The starting design was a 119-residue nanobody (VHH) modelled against acetolactate synthase from Dethiosulfovibrio, possibly a single domain of the enzyme. All structures and binding outcomes here were in silico predictions, never measured. Both chains are numbered sequentially, without an antibody scheme.

Target: MYRRIGVLAQDEPGTMVRIASMVLRRGYDLVSFSAERGREDGLCWCRLEVAEGQERCDRMILQLRRLMETVEVVLFEGASDFERERRSA

Starting design: QVQLVESGGGLVQAGGSLRLSCTASGRTLDDYLMAWFRQAPGKEREFLATVNWLTGSTYYMDSVKGRFTISRDKGKNTVYLQMDSLKPEDTAVYYCTALNLYNEREQYWGQGTQVTVSS

Backbone model:
């Protein structure tokens, strides 16, 4: 079972690599990682899937929120949550 | 300061193999994390694999684990992505990146190499 995390971050060169580096260096089991093309406001959604339990996932979310590039970090519970959040925003 | 040049892309039939190369110039890569990404038209950029240049430690996303192998040759200042058991879904432009582990603002991108997998 994969937990799905959305990271709204600055659409800058290297943002994805910095996020991946943090996640992997901390030993999290990262299953997939992708990002949308940037938005008009200079931000983009990054999508992570991790094979982690609730406690470690909560810890990862707190760590992601402390990155200078991140604006928002959300945990999704269903396959359509990424799609719903994009359309709502 | 660092230039990254990808090569080795091309057309291959499903089930085939390709080896991509990413050659760096300008400085040594001892302090860098090297990575491969890909992007197909109309799709999101996808992180694939990484290698720590100094230690050789690797990590793979599930979509490519077991099929792709990242490696490096310190003598040639080059990172490789060996792609086996290719599928049409692997069709994309493949990009090499380098991130300085001690200066997070220092990162570099290649211009990409096209891989096309036909059925």
């Amino acid at each position: 079972m994969y937990r799905r995390i959305g990271v709204l971050a600055q659409d800058e060169p290297g943002t994805m690599v910095r996020i991946a580096s943090m996640v992997l260096r901390r030993g999290y089991d990262l299953v997939s990682f992708s990002a949308e093309r940037g938005r008009e406001d200079g931000l983009c959604w990054c999508r992570l899937e991790v094979a982690e339990g609730q406690e470690r996932c909560d810890r990862m979310i707190l760590q992601l929120r402390r990155l200078m590039e991140t604006v928002e970090v959300v945990l999704f519970e269903g396959a359509s949550d990424f799609e719903r959040e994009r359309r709502s925003a | 300061q660092v230039q990254l040049v990808e090569s080795g892309g091309g057309l291959v039939q499903a089930g085939g193999s390709l080896r991509l190369s990413c050659t760096a110039s300008g400085r040594t890569l001892d302090d860098y994390l090297m990575a491969w990404f890909r992007q197909a038209p109309g799709k999101e950029r996808e992180f694939l694999a990484t290698v720590n240049w100094l230690t050789g430690s690797t990590y793979y996303m599930d979509s490519v684990k077991g099929r792709f192998t990242i490696s490096r040759d310190k003598g040639k200042n080059t990172v490789y992505l060996q792609m086996d058991s290719l599928k049409p879904e692997d069709t994309a432009v493949y990009y090499c990146t380098a991130l300085n582990l001690y200066n997070e603002r220092e990162q570099y991108w290649g211009q990409g190499t096209q891989v096309t997998v036909s059925s």

The nanobody lay across a target helix and the neighbouring strand. Its framework residues R45, F47 and D62 made backbone hydrogen bonds with target A35, F33 and V31, respectively, and its E44 formed a salt bridge with target R47. Binder F37 and F47 covered a hydrophobic patch that included target M16, V17, A20 and L24. CDR1 touched target S21, CDR2 reached the loop at D29 and L30, and CDR3 ran along P13, G14, V17 and R18. Each trial was compared with the best design so far, called the reference.

Trial 1 made the CDR2 swap Y59F, and the variant's predicted interaction was much weaker than the reference's. Binder Y59 had rested on target L24 and L30 while hydrogen bonding to D29 and the L30 backbone. The variant could not be placed reliably. Phenylalanine lacks only the hydroxyl, which suggested that this polar group was an important anchor.

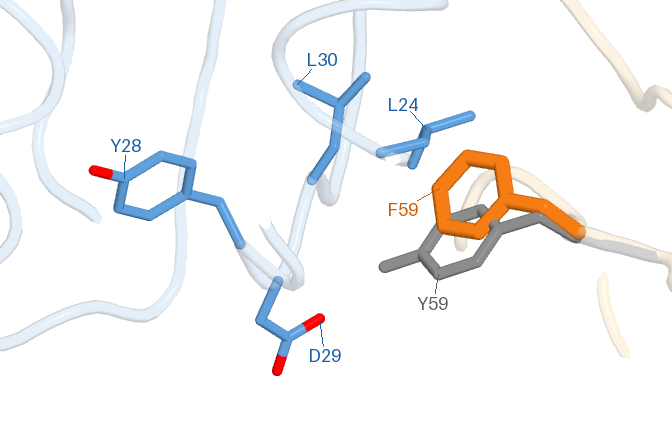
Y59F overlaid on the earlier pose near target L24, Y28, D29 and L30, with the old side chain gray, the new one orange and target residues blue. These views use one predicted model apiece and draw its polar contacts as dashes; the text follows the consensus of the predictions, so the two can differ.

Trial 2 introduced E104R in CDR3, and what came out was a steep decline in predicted binding. Binder E104 had lain against target R18 and hydrogen bonded to it through its own backbone. No dependable pose emerged. A long, positive side chain beside the target's arginine was plausibly repelled.

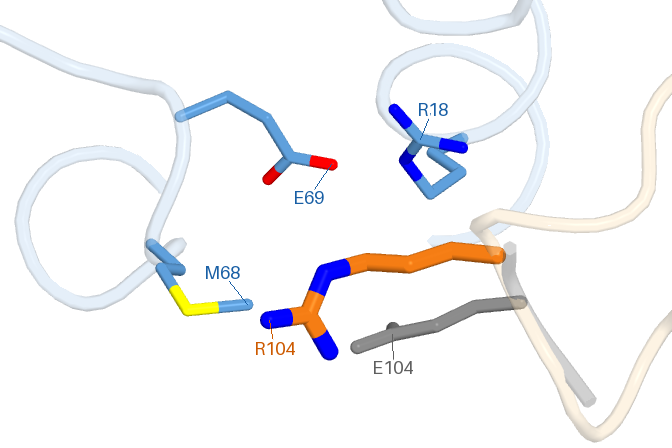
E104R overlaid on the earlier pose, with target R18, M68 and E69.

In trial 3, the effect of L101S on predicted binding was negative. This CDR3 leucine had only grazed target S21, yet with serine the placement became uncertain. So light a contact hardly explained the loss, though leucine may have helped shape the loop.

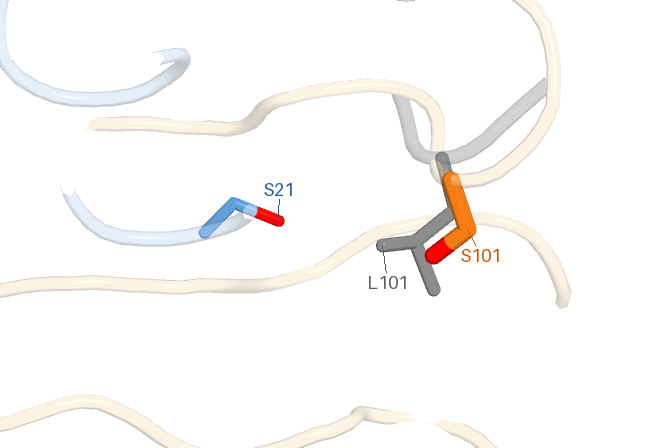
L101S beside target S21.

In trial 4, the L33I variant lost predicted strength against the reference. Binder L33, in CDR1, had sat against target S21, and the variant had no trustworthy pose. Isoleucine is just as large but branches nearer the backbone, so shape probably mattered here.

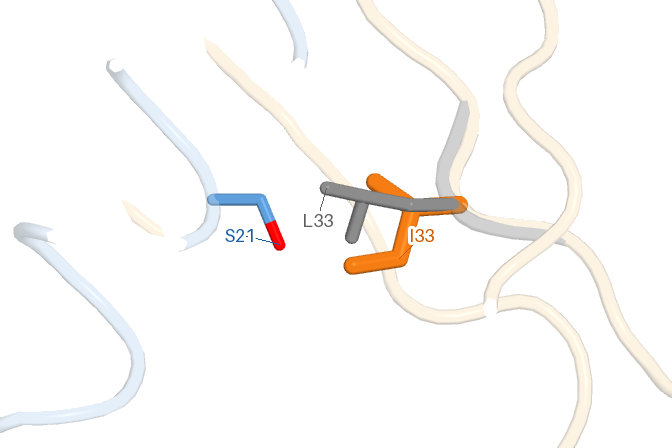
L33I overlaid on the earlier pose at target S21.

Trial 5 introduced R105Y in CDR3 and gave an improvement in predicted binding. The arginine had merely brushed target R18 and M68, whereas tyrosine settled against both. An aromatic ring can lie along arginine and methionine side chains, and the swap also removed a positive charge near target R18. R105Y was carried into the reference.

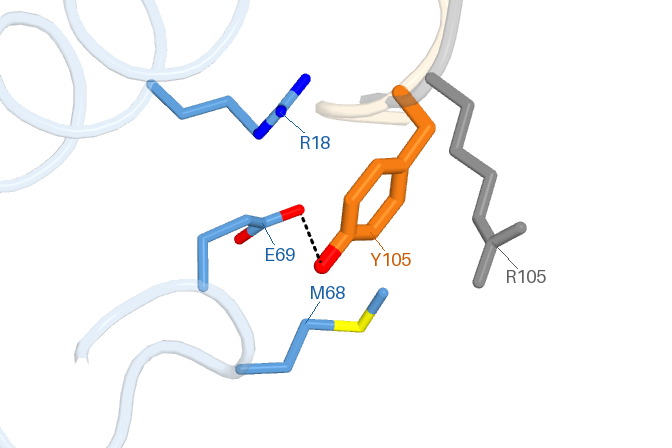
R105Y with target R18, M68 and E69.

In trial 6, the effect of E104P on predicted binding was positive. Proline kept both the packing and the backbone hydrogen bond with target R18, so the glutamate's charge was dispensable. Binder W109 gained a hydrogen bond to the target P13 backbone, while binder Q107 lost one to the G14 backbone and binder R45 came near the like-charged target R37. Proline may have stiffened CDR3 in a useful shape. The reference now carried E104P/R105Y.

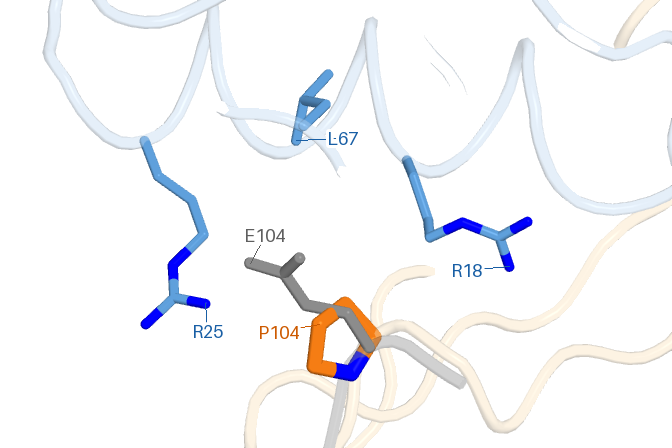
E104P with target R18, R25 and L67.

In trial 7, the Y105S variant made a weaker predicted interaction. In the reference, binder Y105 lay on target R18 and M68 and also hydrogen bonded to E69. Serine held no lasting contact, and the nanobody bound in another pose. Its hydroxyl was presumably on too short a side chain to stand in for tyrosine's.

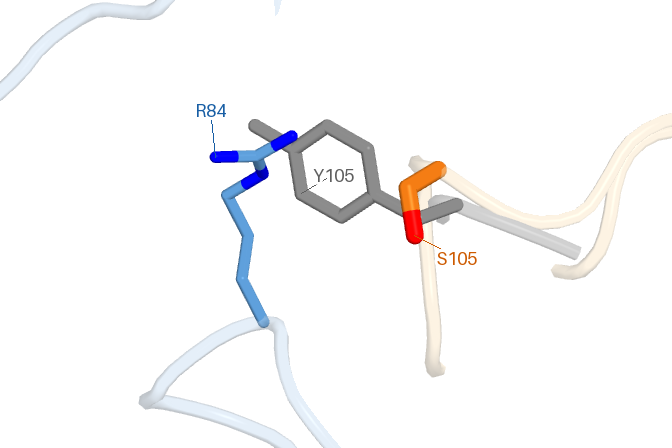
Y105S with the old binder laid onto the new pose, near target R84.

Trial 8 introduced Y105V, and predicted binding fell sharply. Valine likewise kept none of the tyrosine's contacts with target R18, M68 and E69, and the pose changed. With neither a small polar nor a small hydrophobic residue serving, the position appeared to need the ring's reach and breadth.

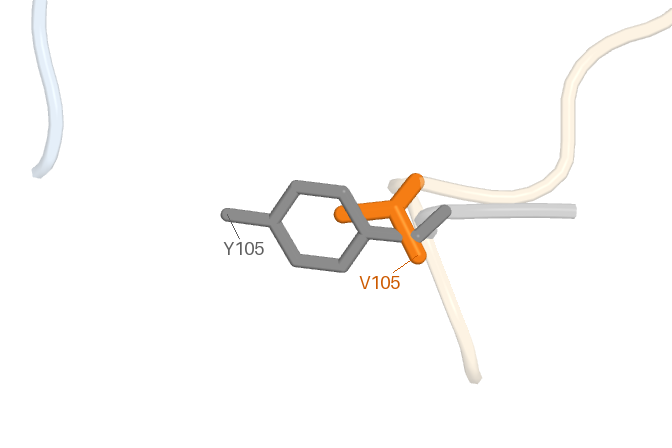
Y105V with the old binder laid onto the new pose and no target residue close enough to draw.

In trial 9, the effect of L99I on predicted binding was about neutral. Binder L99, in CDR3, had covered target V17 and R18, while isoleucine only skimmed D41 and L43. Binder T97, P104 and W109 also lost contacts with target V17, R18 and P13, respectively. These losses did not explain the level outcome, and the reference kept leucine.

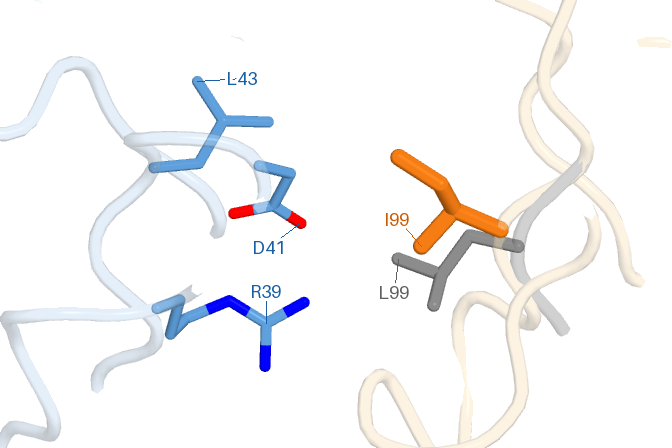
L99I with the old binder laid onto the new pose, near target R39, D41 and L43.

In trial 10, the L99Y variant lost predicted strength. The nanobody took a different pose, in which tyrosine lightly met target R39 and D41 instead of V17 and R18. The ring may have been too bulky for the leucine's place against the helix.

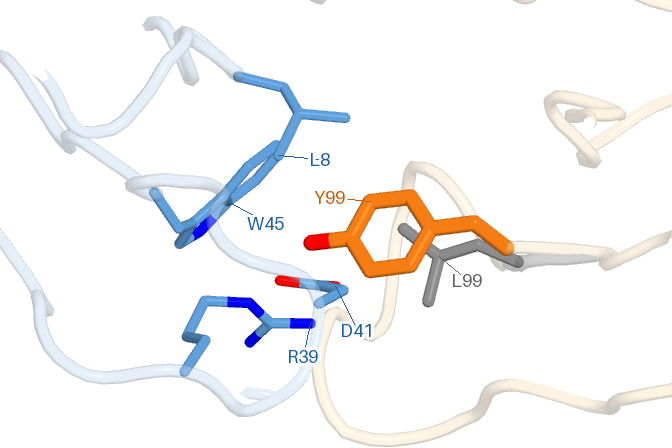
L99Y with the old binder laid onto the new pose, near target L8, R39, D41 and W45.

Trial 11 introduced Y59R and brought a large decline in predicted binding. The tyrosine's hold on target L24, D29 and L30 disappeared. In a different pose, arginine hydrogen bonded to the backbone of target R65, L67 and T70 and leaned on T70 and V71. These new contacts evidently did not make up for the original site.

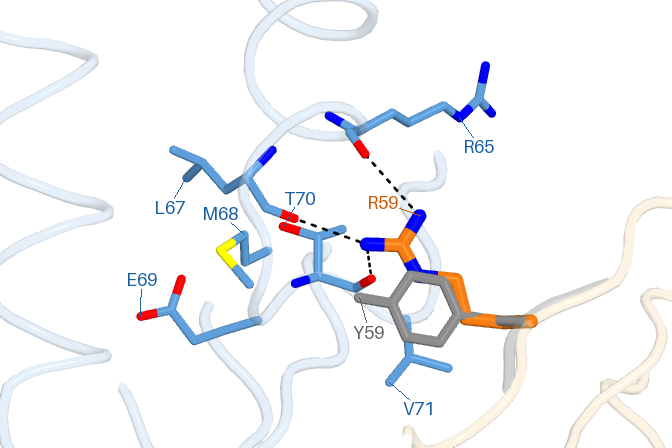
Y59R with the old binder laid onto the new pose, near target R65, L67, M68, E69, T70 and V71.

In trial 12, the effect of Y59Q on predicted binding was negative. Glutamine kept the contact with target L24 and the hydrogen bond to the L30 backbone, but lost the bond to D29 and the packing against L30. Binder M61 picked up target V31, while binder L33 and T97 left S21 and V17. The amide seemed to do only part of the tyrosine's job.

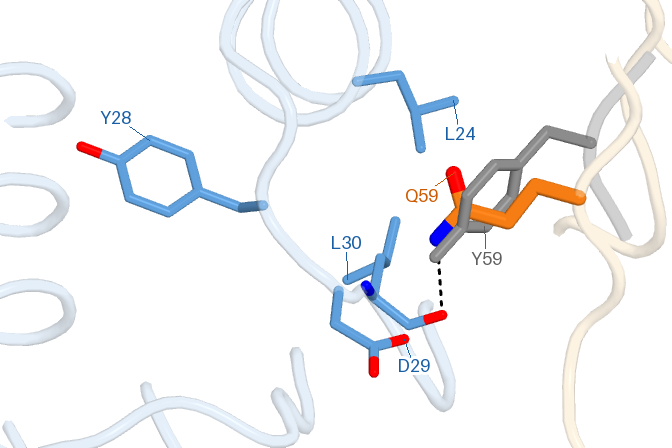
Y59Q with target L24, Y28, D29 and L30.

In trial 13, the Q107V variant gained greatly in predicted strength. This CDR3 glutamine had lain over target P13 and G14, whereas valine sat on G14 and V17. Binder E44 stopped packing against target S34. A compact nonpolar side chain probably suited both the space left by glycine and the hydrophobic V17 beside it. The reference became E104P/R105Y/Q107V.

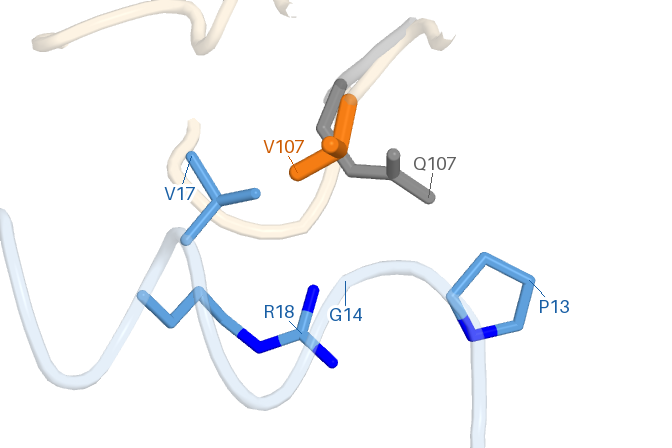
Q107V with target P13, G14, V17 and R18.

Trial 14 introduced E106D in CDR3, and predicted binding declined. Neither acid held a steady contact with the target. Binder E44 regained target S34, but binder L99 lost R18, and the backbone of binder L101 lost a hydrogen bond to target R25. The shorter side chain may have acted indirectly by altering the loop.

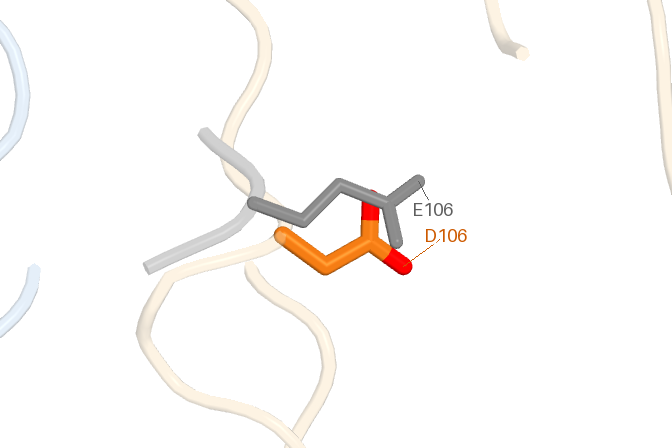
E106D, with no target residue close enough to draw.

In trial 15, the effect of Y59K on predicted binding was strongly negative. No reliable pose replaced the one in which tyrosine gripped target L24, D29 and L30. Lysine could in principle pair with D29, but taken with phenylalanine, arginine and glutamine, it suggested that the site needed both ring and hydroxyl.

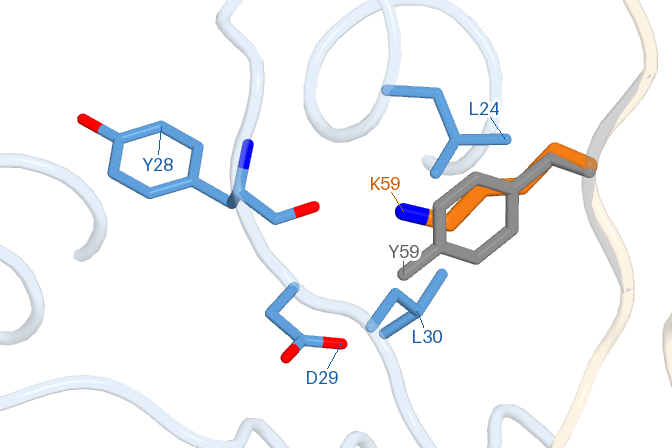
Y59K overlaid on the earlier pose, with target L24, Y28, D29 and L30.

In trial 16, the T28N variant roughly kept the predicted strength of the reference. This CDR1 position had no persistent target contact with either residue, consistent with a tolerant spot outside the interface. The swap was not retained.

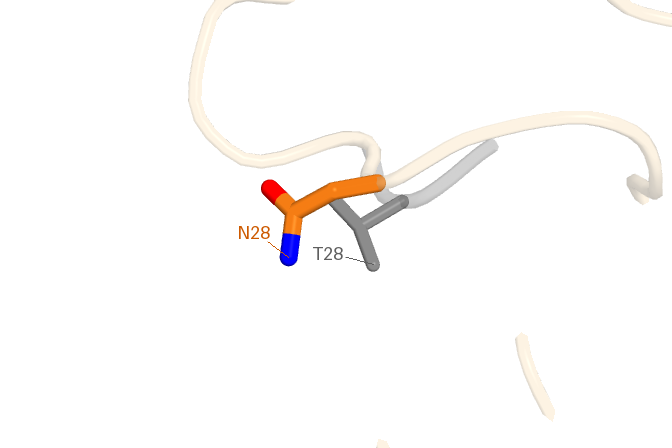
T28N, with no target residue close enough to draw.

Trial 17 introduced P104W and produced a large drop in predicted binding. The proline's contacts with target R18 gave way to tryptophan lying on target G6, W45, C46 and F76 in a shifted pose. Binder L33, Y59 and T97 lost packing against target S21, L30 and V17, respectively. As with arginine, a large side chain seemed to fit poorly here.

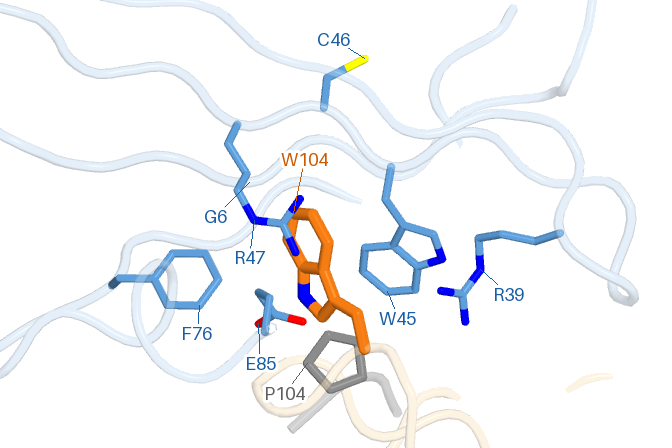
P104W with the old binder laid onto the new pose, near target G6, R39, W45, C46, R47, F76 and E85.

In trial 18, the effect of Y32F on predicted binding was essentially neutral. Neither ring at this CDR1 position engaged the target steadily, and binder E44 regained its packing on target S34. Unlike the hydroxyl of binder Y59, this one had no target partner to lose. The reference was unchanged.

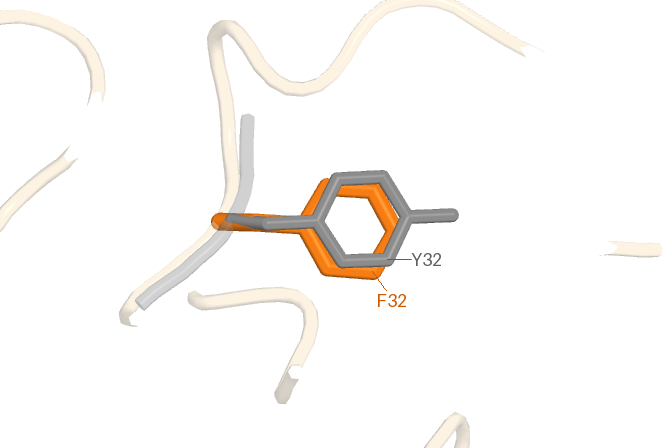
Y32F, with no target residue close enough to draw.

The best design overall was E104P/R105Y/Q107V, with a confidently modelled interface and predicted binding far better than at the start.

Final design: QVQLVESGGGLVQAGGSLRLSCTASGRTLDDYLMAWFRQAPGKEREFLATVNWLTGSTYYMDSVKGRFTISRDKGKNTVYLQMDSLKPEDTAVYYCTALNLYNPYEVYWGQGTQVTVSS

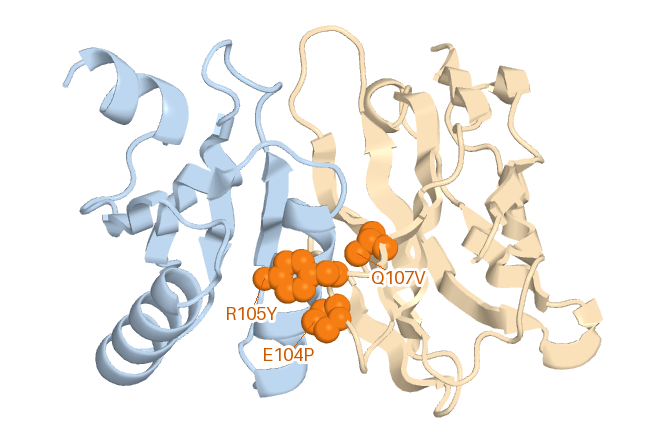
The whole final complex, with the target pale blue, the binder pale orange and the side chains that differ from the start as orange spheres.

The predictions favored a binder that paired its backbone with the target strand at V31, F33 and A35 and covered the adjacent helix with nonpolar side chains. Framework F37, E44, R45, F47, M61, D62 and W109 supplied much of this footing, though none was varied. Binder position 59 did best with tyrosine, which served both the leucines and the polar groups around target D29. In CDR3, the predictions favored proline at 104 against target R18, tyrosine at 105 spanning target R18, M68 and E69, and valine at 107 over target G14 and V17. Leucine was preferred at binder 33 and 101, and at 99 isoleucine matched it only with altered contacts.

The predictions argued against replacing binder Y59, especially with phenylalanine or a positive residue, and against large side chains at 104, small ones at 105, tyrosine at 99 and aspartate at 106. Conservative swaps at binder 28 and 32, away from the target, made little predicted difference.